Substitutions in a nanobody directed at a HicB-like antitoxin

The target was a HicB-like antitoxin of a bacterial toxin-antitoxin system from Paracoccaceae.

Target sequence: MEYIYSVLIDKNSGSWTARCPAMEEFGARTGGETKEEALTHLHGILLMILLDLEEKELAIPTDKMVLNGAKITINTGTE

Starting nanobody, numbered sequentially along the chain: QVQLQESGGGLVQAGGSLTLSCAVSGLTSSVRVNGWFRQAPGKEREFVAAITRRSGSTYYTDSVKGRFTISRDNAKNTVFLQMNSLKPEDTAVYYCAAYDNNGYDFGEPGPGKIYWGQGTQVTVSS

The two are predicted to dock like this:
Amino acid sequence: MEYIYSVLIDKNSGSWTARCPAMEEFGARTGGETKEEALTHLHGILLMILLDLEEKELAIPTDKMVLNGAKITINTGTE
Amino acid sequence: QVQLQESGGGLVQAGGSLTLSCAVSGLTSSVRVNGWFRQAPGKEREFVAAITRRSGSTYYTDSVKGRFTISRDNAKNTVFLQMNSLKPEDTAVYYCAAYDNNGYDFGEPGPGKIYWGQGTQVTVSS
Repeated sequence: MEYIYSVLIDKNSGSWTARCPAMEEFGARTGGETKEEALTHLHGILLMILLDLEEKELAIPTDKMVLNGAKITINTGTE
Repeated sequence: QVQLQESGGGLVQAGGSLTLSCAVSGLTSSVRVNGWFRQAPGKEREFVAAITRRSGSTYYTDSVKGRFTISRDNAKNTVFLQMNSLKPEDTAVYYCAAYDNNGYDFGEPGPGKIYWGQGTQVTVSS
């Protein structure tokens, strides 16, 4: 399955925070020393959340669009 | 907190095999998914394989299907990646990953974290 979510990236106190509003309740929030590191970590988090939800056959959250956010694409490799 | 340590990387000829290991330590009881990612020079880190804790279901990126096998030894808290029929394109730093979600056992959302190892270099020569 291919999923597309809106993400927000902010710099706070010298570090970077990346989060996915649609999935934040499942832990789709992380940080990094650079913007790219925070995004790489968030991509991994989103992928693993989606695999866990697919395994449990739970509802997959729909995107919560944000005005100035980026998009991230996650492919779980499932049908 | 969870700590991950990869081992087993090295130099191998194309067509060869390697087994990567990831020792998982610390507060491991809420780890839900274990995985492997890789990053080739000049490329983004990409998903390789994952194994889920409850069912042991496995997932692979298309380029490694049929060649790589992820497995887990729960008694040793160790995750493995068996890599067969290696190609030069598999050259990368391989990272072990663990997704921790201690609040999700009954379908309730909870905070989650992902932990990364330091990486182990795999180099496949042609």

All structures and outcomes here were computed, and none was measured in an assay.

The first trial, R32P, replaced a CDR1 arginine that formed a salt bridge with the target's Asp52 but lay near the like-charged Lys56. In this binder, the substitution was predicted not to alter binding, and the starting design remained the running best. Proline still rested against Asp52. Losing an attraction and a repulsion together may have left the balance unchanged.

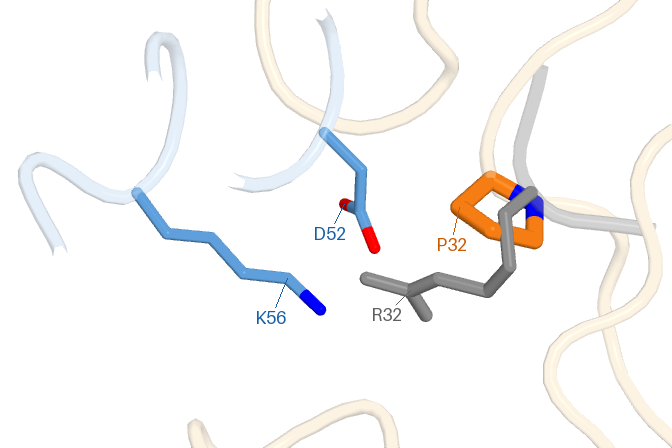
R32P beside the target's Asp52 and Lys56, with the old side chain gray, the new one orange and target residues blue. Only one of the repeated predictions is pictured each time, with dashes for its possible hydrogen bonds; the text goes by what most predictions agree on, which may be fewer bonds.

G35N added a side chain to a CDR1 glycine that only grazed the target's Met48. The variant was predicted to be a weaker binder than the running best and was dropped. No reliable complex emerged, but a polar amide plausibly crowded this nonpolar spot.

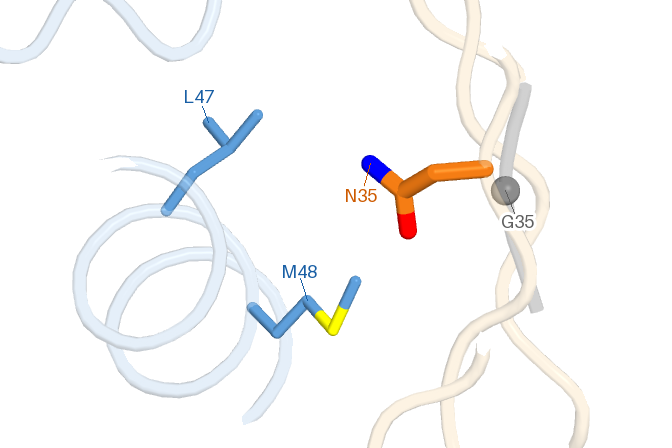
G35N with the target's Leu47 and Met48.

Y99I changed a CDR3 tyrosine that hydrogen-bonded to the backbone of the target's Phe26 and lay against Met48 and Ile49. In this variant, predicted recognition of the target was poorer than in the running best, so tyrosine stayed. The pose was uncertain, though isoleucine's shorter reach and lack of a polar tip offered a possible explanation.

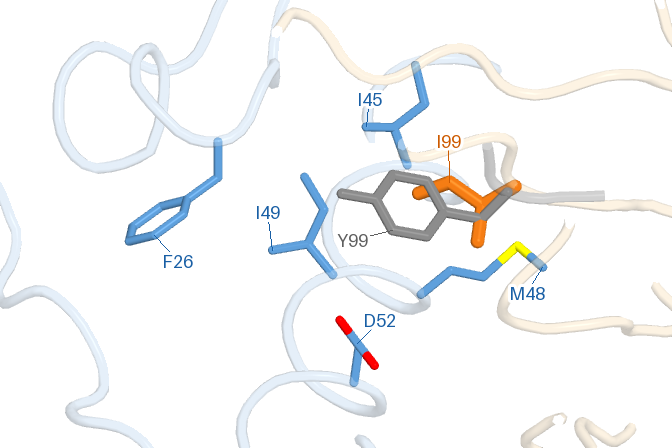
Y99I with the target's Phe26, Ile45, Met48, Ile49 and Asp52.

V33Y enlarged a CDR1 valine that sat against the target's Met48. In this binder, the substitution was predicted to reduce binding sharply and was discarded. The complex could not be modelled with confidence. The rigid ring was probably too bulky for the space beside the target's helix.

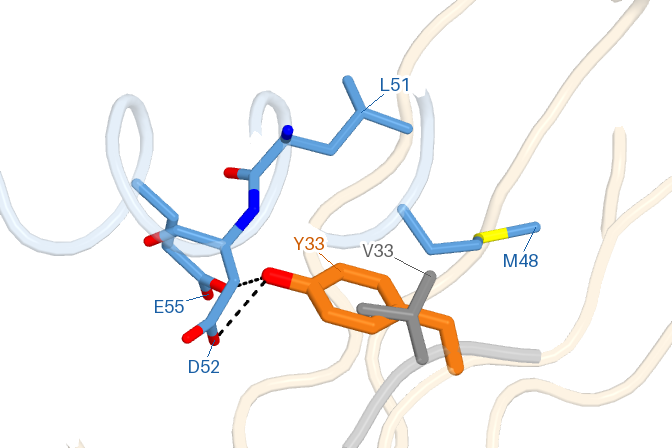
V33Y with the target's Met48, Leu51, Asp52 and Glu55.

G107Q altered a CDR3 glycine with no consistent target contact. The variant was predicted to bind much like the running best and was not kept. Glutamine found no lasting partner either, which likely explained the indifference.

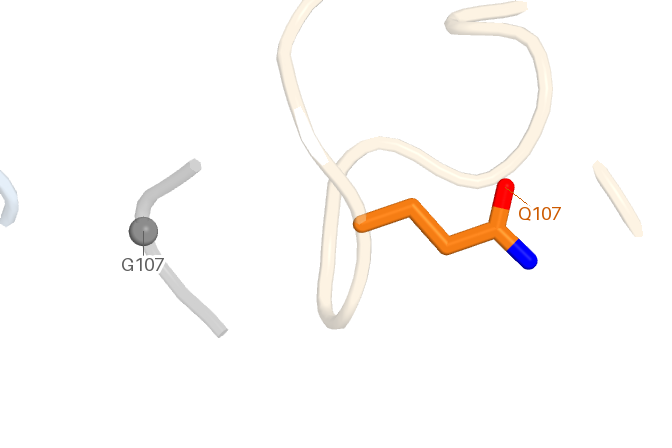
G107Q, with the old binder laid onto the new pose and no target residue close enough to draw.

P111R replaced a CDR3 proline that brushed the target's Glu25. Predicted recognition improved over the running best, and this variant took its place. Arginine itself made only glancing contact with Glu25. Elsewhere, the binder's framework Glu44 gained contact with the target's Thr40 and a hydrogen bond to the backbone of Glu37, at the price of nearing that residue's negative charge. A freer loop or attraction to the acidic surroundings may have helped, but the contacts did not settle the cause.

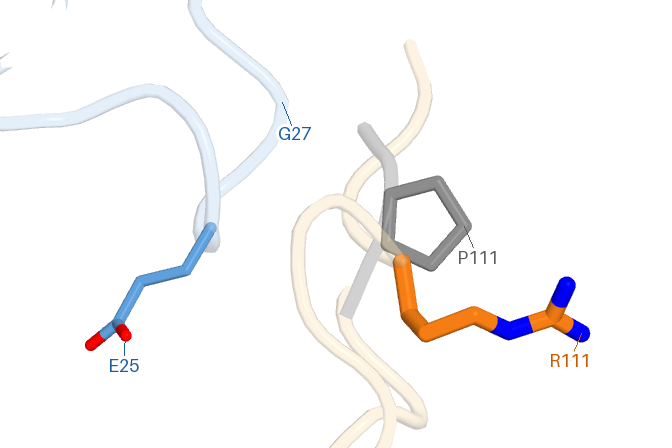
P111R with the target's Glu25 and Gly27.

Y99H was made with Arg111 in place, where the binder's Tyr99 touched the target's Phe26, Met48, Ile49 and Asp52 and donated its hydrogen bond to the Phe26 backbone. The substitution was predicted to reduce binding and was rejected. Histidine kept the hydrogen bond but no longer nestled against Phe26, and the binder's Glu44 lost its bond to the target's Glu37. The smaller, more polar ring apparently filled the site less well.

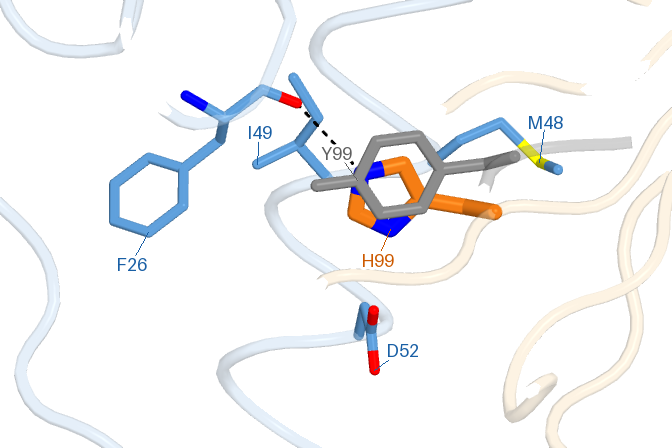
Y99H with the target's Phe26, Met48, Ile49 and Asp52.

Y99I was then tried on this same background, removing the same tyrosine contacts. The variant was predicted to be a weaker binder than the running best and was set aside. Isoleucine reached the target's Met48 and Ile49 but lost Phe26 and Asp52, suggesting that hydrophobicity alone was insufficient.

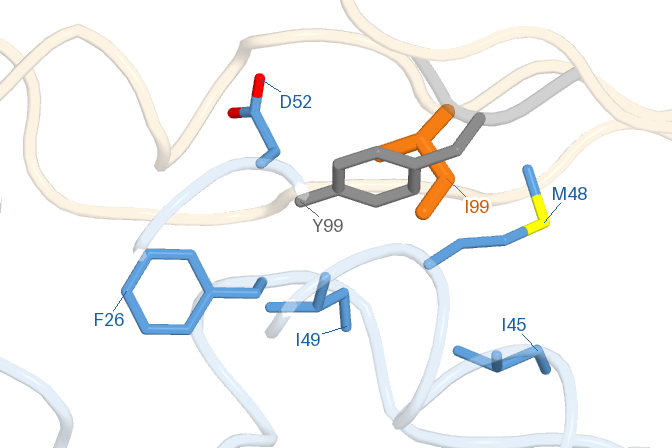
Y99I in the Arg111 binder, with the target's Phe26, Ile45, Met48, Ile49 and Asp52.

Y99F removed only the hydroxyl, the group suited to bonding with the target's Phe26 backbone. Predicted recognition was poorer than in the running best, and tyrosine was retained. Phenylalanine, like isoleucine, held only the target's Met48 and Ile49. Taken together, the replacements suggested that the position favored a large ring and a polar tip in combination.

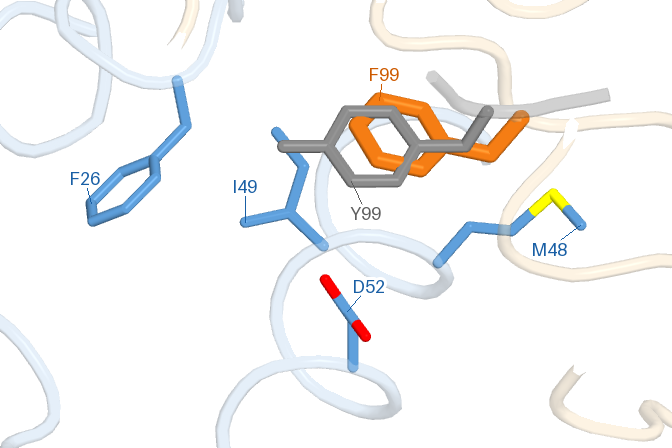
Y99F with the target's Phe26, Met48, Ile49 and Asp52.

R53K exchanged a CDR2 arginine that scarcely reached the target's Glu55. The substitution was predicted not to alter binding and was not adopted. Lysine stayed equally peripheral. The binder's Tyr104 gained a hydrogen bond to the target's Asp52 while its Glu44 lost the one to Glu37, changes that may have offset each other.

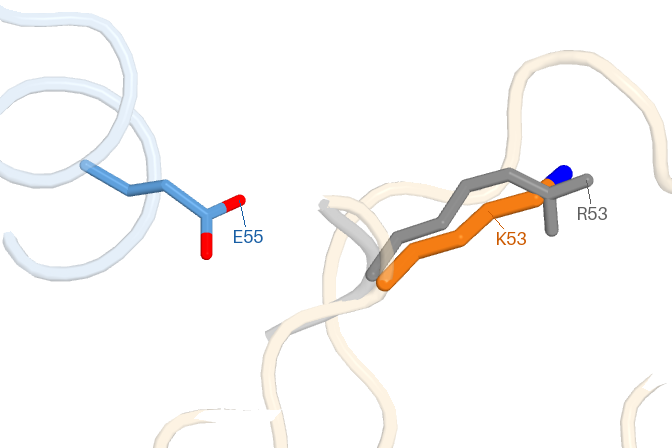
R53K with the target's Glu55.

R53I removed the charge from that same arginine at the fringe of the target's Glu55. The variant was predicted to be no different from the running best in binding, so arginine stayed. Isoleucine also just skimmed Glu55, implying that charge here contributed little.

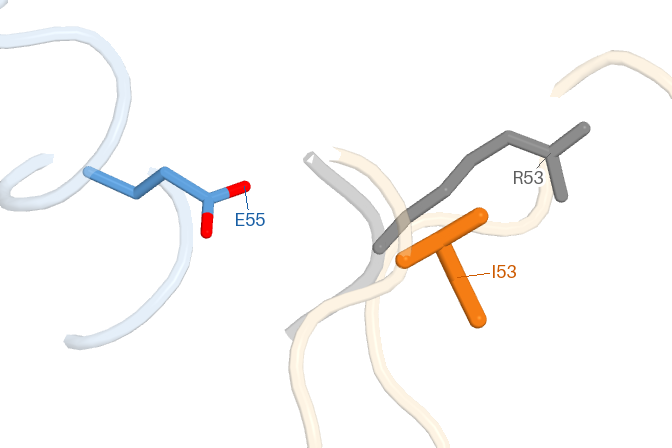
R53I with the target's Glu55.

I114F changed a CDR3 isoleucine that leaned on the target's Ile45. Predicted recognition improved, and the variant, carrying P111R+I114F, became the running best. Phenylalanine spanned the target's Ile45, Met48 and Ile49. The binder's Phe37 and Trp116 gained contact with the target's His41, and its Asn101 bonded to Asp52. Broader coverage of the nonpolar helix face probably outweighed the hydrogen bonds lost by the binder's Glu44 and Tyr99.

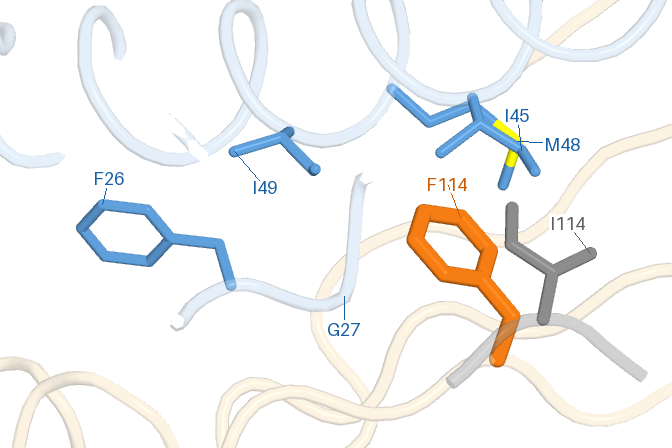
I114F with the target's Phe26, Gly27, Ile45, Met48 and Ile49.

V33L lengthened the valine, which now touched the target's Met48 and Asp52. In this binder, the substitution was predicted to leave binding about the same and was not kept. Leucine additionally reached the target's Leu51, while the binder's Ala97 lost contact with Met48. The site seemed to tolerate modest aliphatic growth, though not the bulk of tyrosine.

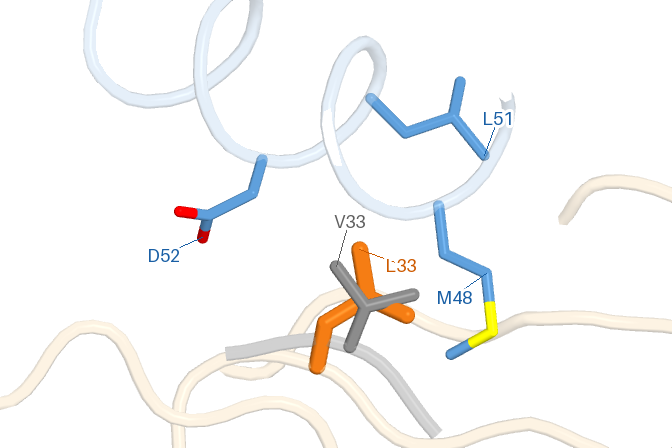
V33L with the target's Met48, Leu51 and Asp52.

T52M replaced a CDR2 threonine that touched and hydrogen-bonded to the target's Glu55. The variant was predicted to match the running best in binding and was not carried forward. Methionine lay along the target's Leu51, Asp52 and Glu55, but both this position and the binder's Arg54 lost their bonds to Glu55. Added packing and polar contacts regained elsewhere may have compensated.

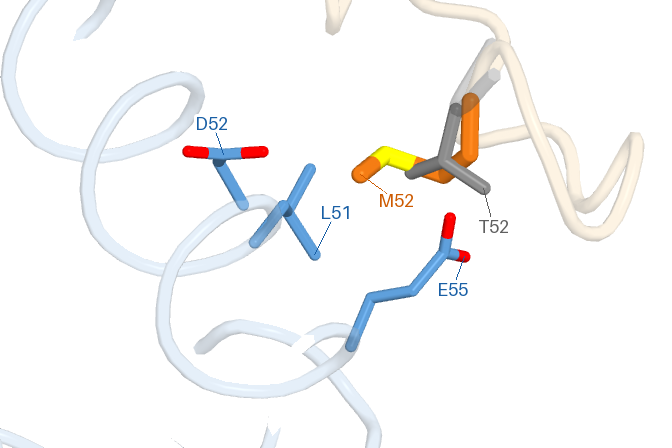
T52M with the target's Leu51, Asp52 and Glu55.

Y104H shrank a CDR3 tyrosine that rested on the target's Phe26, Leu53 and Leu58. Predicted recognition was about equal to that of the running best, which stood. Histidine kept only a faint contact with Leu58. New CDR1 contacts, including a bond from the binder's Ser30 backbone to the target's Lys56, possibly made up the difference.

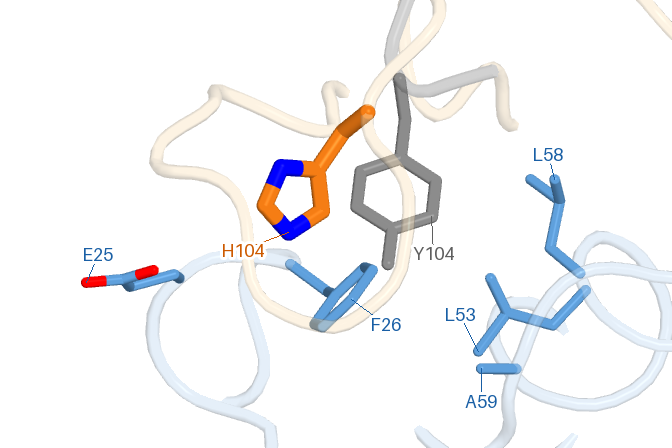
Y104H with the target's Glu25, Phe26, Leu53, Leu58 and Ala59.

R54G removed the side chain of a CDR2 arginine that lay against the target's Glu55 and bonded to it through its own backbone. The substitution was predicted not to alter binding and was left behind. Glycine preserved that bond, so the main chain probably mattered more than the side chain.

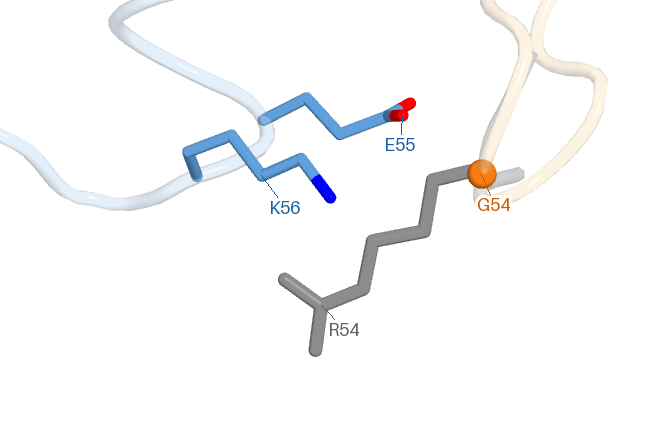
R54G with the target's Glu55 and Lys56.

Y59K replaced a CDR2 tyrosine that contacted the target's Leu51, Thr76 and Thr78. The variant was predicted to be a stronger binder than the running best and succeeded it, retaining Arg111 and Phe114. Lysine ran along the target's Leu47 and Gly77 and hydrogen-bonded to the Asn75 backbone. The binder's Arg32 regained its salt bridge to the target's Asp52, and its Tyr99 regained the bond to Phe26, although its Asn101 and Arg111 lost hydrogen bonds. A long, flexible chain ending in a charged donor seemed suited to crossing a nonpolar patch and reaching a backbone carbonyl.

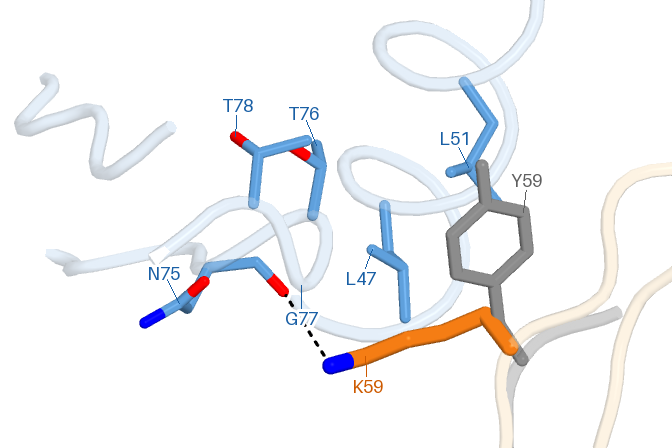
Y59K with the target's Leu47, Leu51 and Asn75 through Thr78.

K59Q exchanged that lysine, with its hold on the target's Leu47, Asn75 and Gly77, for a shorter neutral residue. Predicted recognition was poorer than in the running best, so lysine stayed. Glutamine shifted to the target's Leu51 and Thr76, bonding to the latter's backbone, and the binder's Gly112 lost a main-chain bond to the target's Glu25. Not just any backbone bond would do, it appeared, although the roles of length and charge could not be separated.

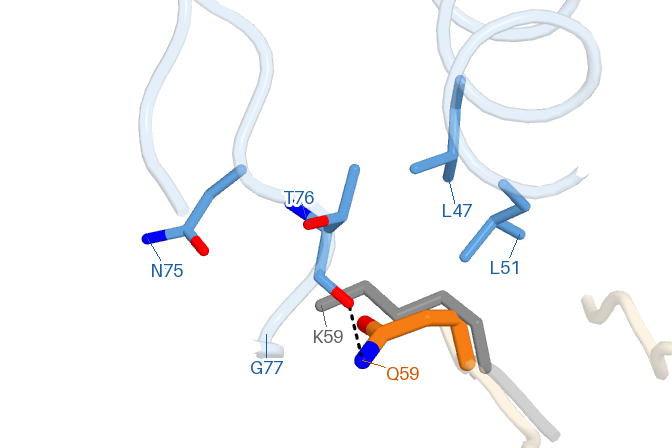
K59Q with the target's Leu47, Leu51 and Asn75 through Gly77.

G110Q extended a CDR3 glycine that lightly touched the target's Glu25 and Phe26. In this binder, the substitution was predicted not to alter binding and was not retained. Glutamine settled against Glu25, presumably too marginal a contact to matter.

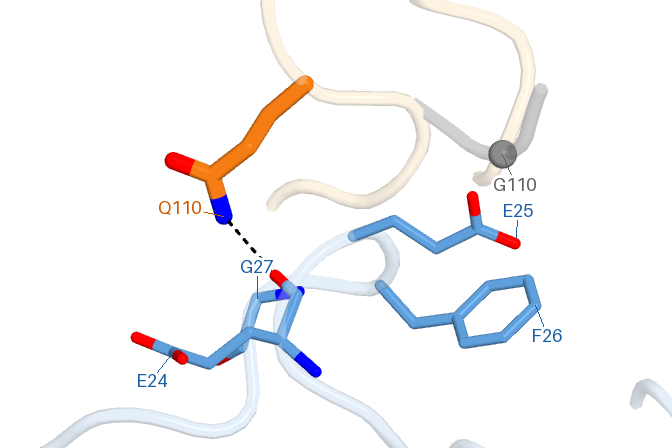
G110Q, with the old binder laid onto the new pose, beside the target's Glu24 through Gly27.

The best design overall was Y59K+P111R+I114F, which had a confidently modelled interface and was predicted to bind far better than the starting nanobody.

Final sequence: QVQLQESGGGLVQAGGSLTLSCAVSGLTSSVRVNGWFRQAPGKEREFVAAITRRSGSTKYTDSVKGRFTISRDNAKNTVFLQMNSLKPEDTAVYYCAAYDNNGYDFGEPGRGKFYWGQGTQVTVSS

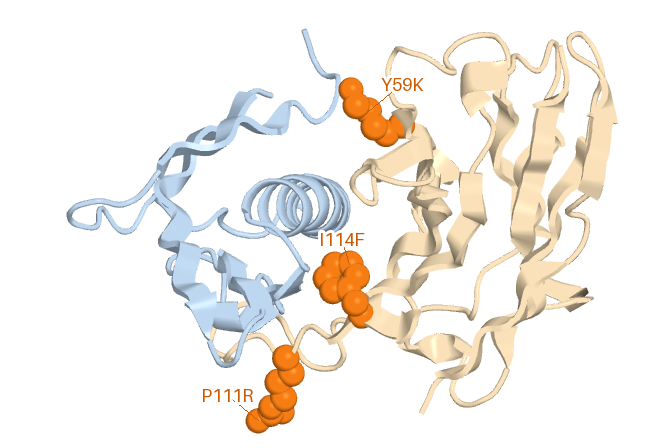
The final complex, with the target pale blue, the binder pale orange and side chains differing from the start as orange spheres.

The predictions favored broad coverage of the target's helical face, especially Ile45, Met48 and Ile49. They preferred phenylalanine over isoleucine at binder position 114 and tyrosine, with both ring and hydroxyl, at 99. The binder's framework Phe37, Phe47 and Trp116 extended this coverage to the target's His41, Gly44 and Leu47, though they were never varied. At the edges, the predictions favored lysine at binder position 59, reaching the target's Asn75 backbone, and arginine over proline at 111, for less clear reasons.

Near the target's Met48, the predictions favored keeping glycine at binder position 35 and a modest aliphatic side chain at 33. They argued against asparagine at 35, tyrosine at 33, glutamine at 59, and histidine, isoleucine or phenylalanine at 99. Binder positions 32, 52, 53, 54, 104, 107 and 110 tolerated the substitutions tried but offered no predicted gain.